Target, the UPF0235 protein Dester_0017 from Desulfurobacterium (possibly one domain of it): MLQVKKKGEAIEIEVKVQPKASRNKIEKVEEGRLKIKVTVPPEGGKANQKIIELLSKALKVPKRDIDIVKGETSRIKVVRIEGVTLANLQEKLGVKVVKIS

Starting antibody Fv, numbered sequentially along each chain: VH: DVQLQESGPSLVKPSQTLSLTCSVTGDSVTRKSWSWIRKFPGNRLEYMGYVGVDGGAVYNPSLKSRISITRDTSKNQYYLDLNSVTTEDTATYYCANGGGRYWGQGTLVTVSA VL: DIVLTQSPATLSVTPGNSVSLSCRASQSISYHLHWYQQKSHESPRLLIKAATLLQSGIPSRFSGSGSGTDFTLSINSVETEDFGMYFCQQEDEDIKTFGGGTKLEIK

Computed backbone of the complex, before any changes:
């Protein structure tokens, strides 16, 4: 299940980046994290931009409301999202979610 | 671009209900969470509460028996109702989105007999 | 509840010099701290999100650091437009709290 933290009006999820994949794609949940394939290295600004773009499109949330708050140069990133509910995450990402705080 | 504007009375008598409106343009009131913040004389800020994307509200415990925050999706507005005001509720009231990027200009409400 | 203590209450600086403003939380809030500027007769302006994320349109002389309980807003080479009030705000819980503010004024 995707582990979700609620912080004020925003939510946080962990993303695990699979770099140098053949496609940019939101995958499945592994170890409580959302796996995202990107075609570029995970530590570059282009990877972060692509992750935000994929989440924005999937969740129908503006890119400015999605921030990578930790792990900017890491394969494991913490993503803060405004304007989405736990139900929205579950429905739009096709995953089961659990609130852990 | 998102813009917020507070409206309502500038003077309210003690024991009455303070009612304010925030008009939102440039986005749907259902797509963000929306908050009320007030600034007292002496520059102290207090976060009063918010209405979430799902329409549910969360309130500052210090105000919980007196406060209501609601929204109207057809008018694209959200509201503050603060019951049983005293002179200690005199402040500048701001509407803002939950992320704090967009703020109204603020409206001074004086509570006086 | 989470109390944020800002220091100093007033900071006098000559333009061109650098300053650091402190915000201390009564318990760990991880990185869930935001910084706002408020000039006279204006609404608060978000400068820094999540302790370190500089917001679009904010000059690069502003930066944020810290985590847990101790946070710093730094202004490198203060400009005259920077004078005003600075507030920290925590977002570790549903109900946010603000610090008491630091007034940045010309020396």

The site spanned the target's strands and loops, mixing charged residues (K6, K7, E9, E12, R64, D65, D67, R80, E82) with nonpolar surface around V69 and G83. All structures and binding outcomes here were computed, and none has been measured.

## Trial 1

Heavy-chain G99A (CDR-H3) with light-chain L53I (CDR-L2) was predicted to weaken binding greatly. A99, like the glycine, only grazed the target. L53 had rested against target D67 and V69, but isoleucine kept only D67, and light-chain A50 also lost V69. Poorer coverage of that valine may have contributed.

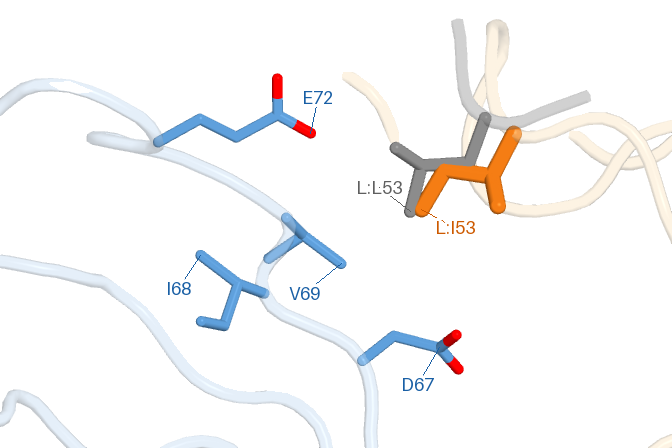
Light-chain L53I near target D67, I68, V69 and E72, with the old side chain gray, the new one orange and target residues blue. Each close-up shows one of several predicted models, with close polar atoms joined by dashes; the text goes by what most predictions agree on, which may be fewer bonds.

## Trial 2

Light-chain Y31K/D94S was predicted to bind much worse. In CDR-L1, Y31 had hydrogen-bonded to target E12 and packed against E12, V69 and K70, whereas lysine merely brushed V69. In CDR-L3, serine gave up D94's salt bridge to target K6. A new bridge from heavy-chain R101 to target D65 apparently could not compensate.

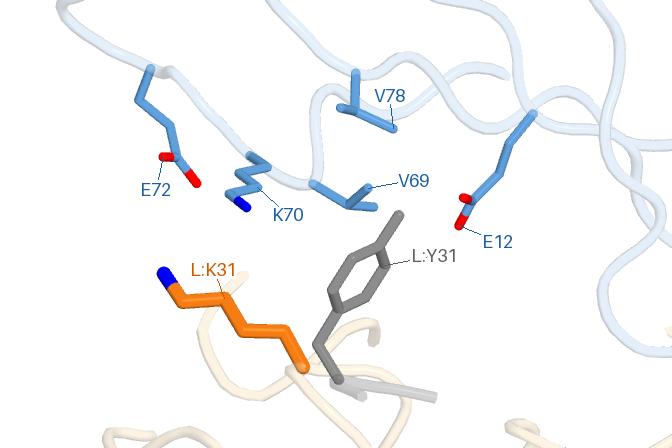
Light-chain Y31K beside target E12, V69, K70, E72 and V78.

## Trial 3

Heavy-chain R31T (CDR-H1) with light-chain Y31M left predicted binding about the same, and the start remained the running best. Threonine, like arginine, only skimmed target G83. Methionine lost the tyrosine's E12 and K70 contacts but still lay against V69, suggesting that nonpolar packing mattered more here than the hydrogen bond.

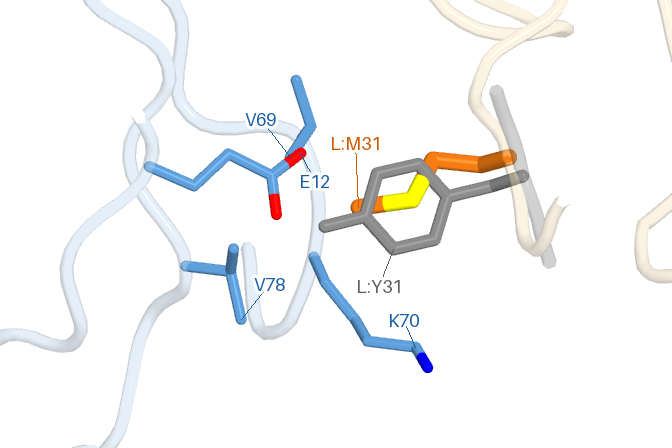
Light-chain Y31M beside target E12, V69, K70 and V78.

## Trial 4

Heavy-chain Y50E (CDR-H2) with light-chain K96H (CDR-L3) was predicted to weaken binding sharply. Y50 had hydrogen-bonded to target K6 and leaned on E9, while K96 formed a salt bridge with E9. The variant could not be placed reliably, but adding an acid and removing a positive charge beside that glutamate was plausibly unfavorable.

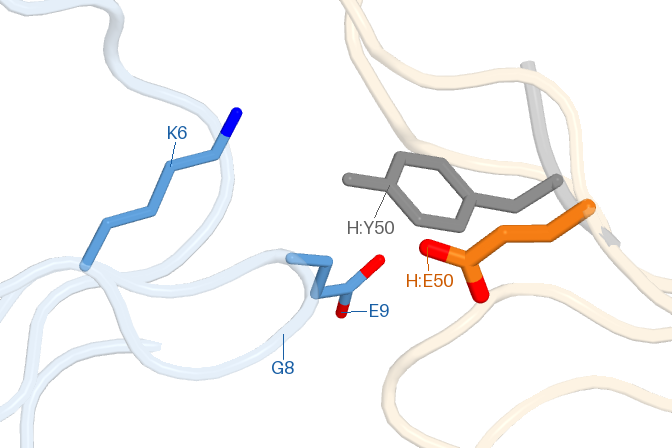
Heavy-chain Y50E with target K6, G8 and E9.

## Trial 5

Light-chain Y31E/E93A/K96Y was predicted to bind far worse, and its position on the target was uncertain. E93, in CDR-L3, had scarcely reached target G8. Likelier causes were losing K96's bridge to E9 and putting an acid at position 31, beside target E12 and the nonpolar V69.

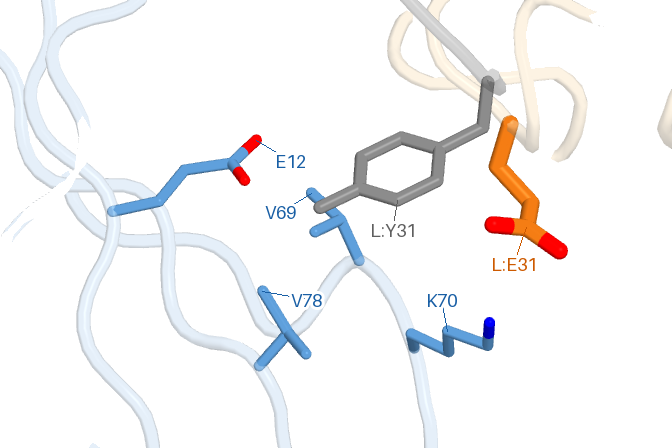
Light-chain Y31E with target E12, V69, K70 and V78.

## Trial 6

With heavy-chain V53A/D54E in CDR-H2, predicted binding weakened substantially. V53 had covered target G83 and T85, while the smaller alanine only grazed T85. The longer E54 packed against T85, and light-chain E91 and K96 gained contacts with target E9, but these seemingly did not replace the valine's fit.

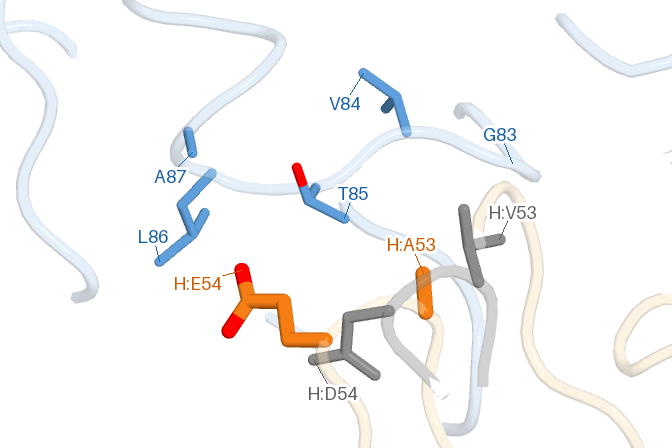
Heavy-chain V53A/D54E beside target G83, V84, T85, L86 and A87.

## Trial 7

Heavy-chain R31H/G98L with light-chain L53F was predicted to bind much worse. No dependable binding mode emerged to explain why. R31 had been peripheral, and L53 had lain against target D67 and V69. G98, in CDR-H3, had just reached target E9, where a leucine may have lacked room.

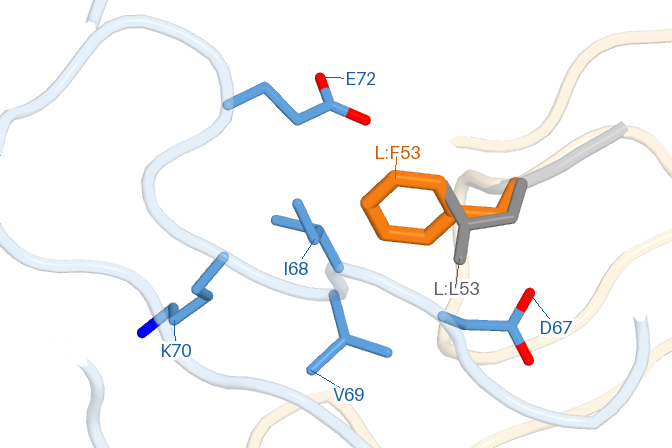
Light-chain L53F, laid onto the earlier design's pose, with target D67, I68, V69, K70 and E72.

## Trial 8

Heavy-chain S33T/R101T with light-chain H32R was predicted to strengthen binding and became the running best. In CDR-L1, arginine turned histidine's hydrogen bond with target E12 into a salt bridge and still packed against K7, despite the nearby positive charges of K5 and K7. T33 (CDR-H1) kept serine's contact with target E9, while T101 (CDR-H3) gave up arginine's packing against R64. The new bridge was a plausible cause, though no substitution was tested alone.

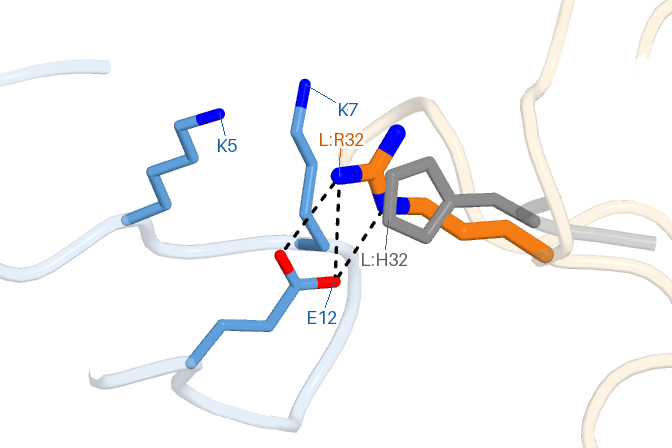
Light-chain H32R among target K5, K7 and E12.

## Trial 9

Against this new running best, heavy-chain Y50T/G98Y with light-chain R32Y was predicted to bind far worse. The modelled complex was too uncertain to interpret. The substitutions removed the ring that met target K6 and E9, added bulk near E9, and took away the charge paired with E12, and any of these could have hurt.

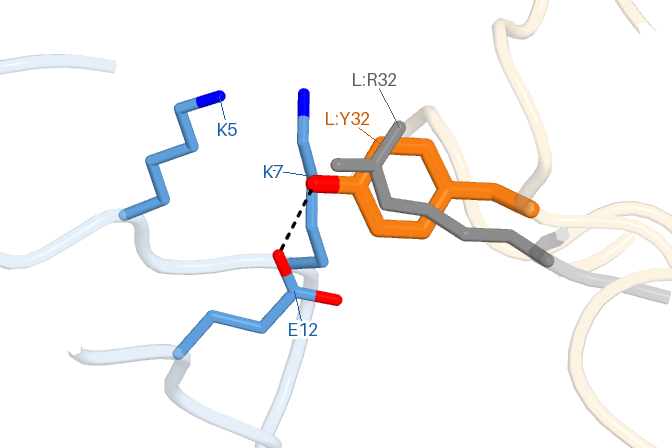
Light-chain R32Y with target K5, K7 and E12.

## Trial 10

Heavy-chain G99K with light-chain E91W (CDR-L3) was predicted to weaken binding severely, leaving no trustworthy pose. G99 had lightly touched target E9 and E82, and E91 had formed a salt bridge with target R80. Tryptophan could not supply that charge, and both larger side chains may have crowded the interface.

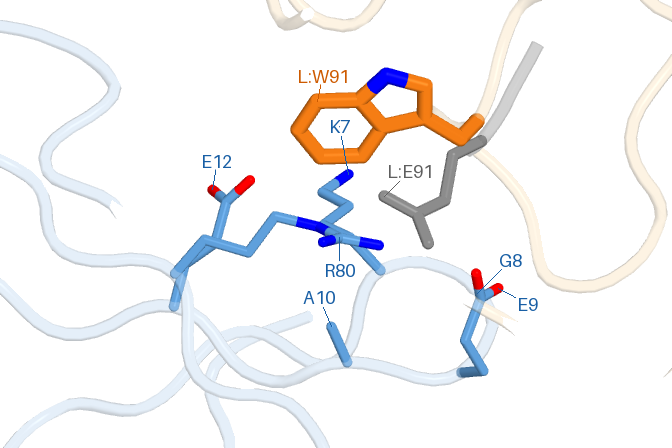
Light-chain E91W with target K7, G8, E9, A10, E12 and R80.

## Trial 11

Heavy-chain T33H with light-chain A50V (CDR-L2) was predicted to bind better, and both were carried forward. Threonine had only packed against target E9. Histidine kept that contact, reached G83 and hydrogen-bonded to the backbone of E9 and V84, linking two target loops. Valine extended alanine's packing from target V69 to R80, which light-chain framework K49 now also packed against. Both substitutions probably filled available space, but their contributions could not be separated.

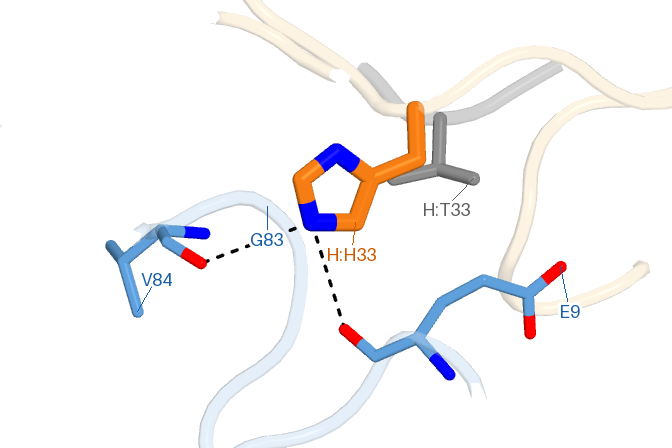
Heavy-chain T33H with target E9, G83 and V84.

## Trial 12

Heavy-chain G98R with light-chain D92E (CDR-L3) was predicted to bind much worse than the updated running best. The variant found no convincing placement. Glutamate preserved the charge with which D92 had bridged to target K7, casting suspicion on the arginine. Although opposite in charge to target E9, it may not have fitted where glycine had.

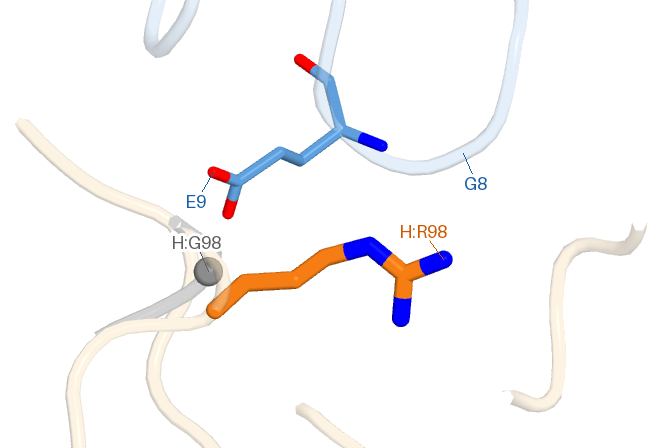
Heavy-chain G98R near target G8 and E9.

## Trial 13

Heavy-chain V53T with light-chain H34E/E91I was predicted to weaken binding markedly. The antibody shifted, and T53 lost the valine's hold on target G83 and T85. E34 (CDR-L1) made no lasting contact where histidine had brushed target R80. I91 packed against R80 and hydrogen-bonded to it through its own backbone, but the salt bridge was gone. Heavy-chain H33 also lost both hydrogen bonds, and new light-chain contacts with target D67 and V69 apparently fell short of these losses.

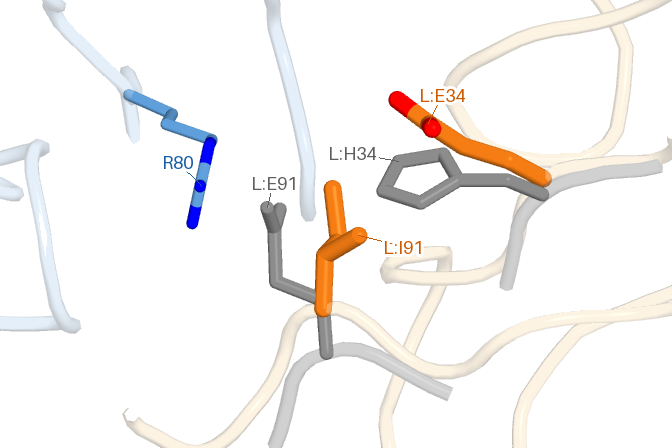
Light-chain H34E/E91I near target R80, with the old binder laid onto the new pose.

## Trial 14

For heavy-chain Y50G/G98H with light-chain R32K, binding was predicted to be far worse. No reliable contacts could be assigned. Lysine kept the charge that R32 had offered target E12, so stripping Y50's ring from target K6 and E9, or enlarging G98, seemed the likelier cause.

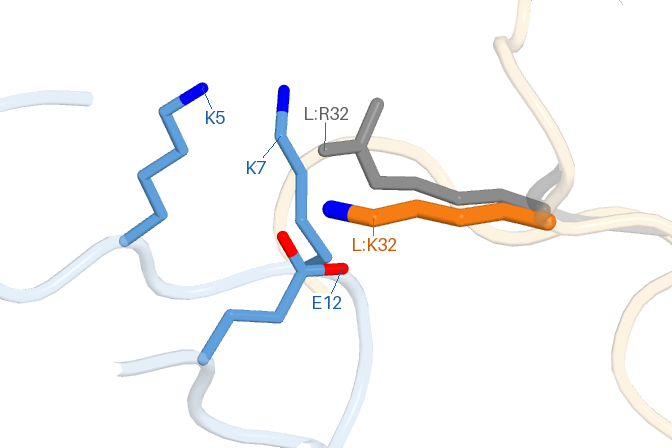
Light-chain R32K, laid onto the earlier design's pose, with target K5, K7 and E12.

## Trial 15

Light-chain V50I/L53F/D92N left predicted binding essentially unchanged and was not kept. Isoleucine preserved valine's packing against target V69 and R80. F53 only brushed target D67, I68 and E72 where leucine had packed against D67, and N92 lost the salt bridge to K7. Those contacts appeared dispensable in this combination, suggesting that L53F was not the main problem in trial 7.

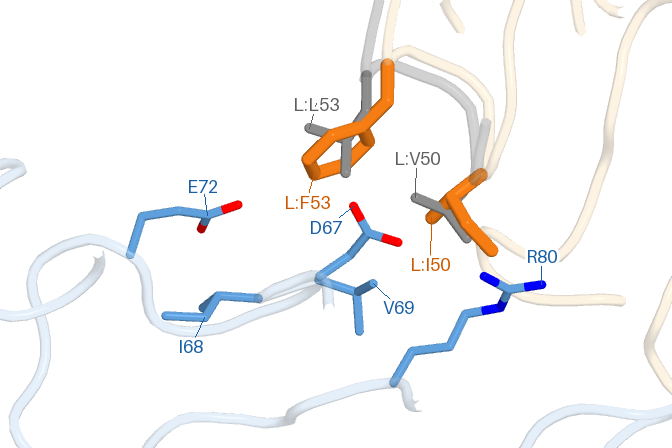
Light-chain V50I/L53F with target D67, I68, V69, E72 and R80.

## What this target wants

The best design came from trial 11. It carried heavy-chain S33H/R101T and light-chain H32R/A50V, had a confidently modelled interface, and was predicted to bind far better than the start.

Final sequence: VH: DVQLQESGPSLVKPSQTLSLTCSVTGDSVTRKHWSWIRKFPGNRLEYMGYVGVDGGAVYNPSLKSRISITRDTSKNQYYLDLNSVTTEDTATYYCANGGGTYWGQGTLVTVSA VL: DIVLTQSPATLSVTPGNSVSLSCRASQSISYRLHWYQQKSHESPRLLIKVATLLQSGIPSRFSGSGSGTDFTLSINSVETEDFGMYFCQQEDEDIKTFGGGTKLEIK

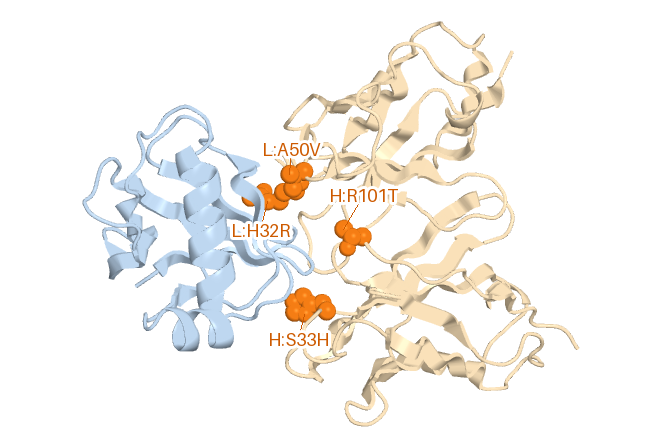
The final complex, with the target pale blue, the binder pale orange and side chains that differ from the start as orange spheres.

The predictions favor surrounding target E9 with a hydrogen-bonding ring at heavy-chain 33, tyrosines at heavy-chain 47 and 50, and lysine at light-chain 96. They favor opposite charges elsewhere too: light-chain R32 against target E12, light-chain E91 against R80, light-chain K49 against D67 and E82, and heavy-chain K32 against D65. Heavy-chain Y47 and K32 and light-chain K49 were never varied, so their importance is inferred from contacts alone.

For packing, the predictions favor valine or isoleucine at light-chain 50 and tyrosine or methionine at light-chain 31 over target V69, plus heavy-chain V53 against G83 and T85.

They disfavor enlarging heavy-chain G98 or G99, placing a charge at light-chain 31, and replacing heavy-chain Y50 or V53 or light-chain E91 or K96. Because every trial combined substitutions, each of these preferences remains an inference.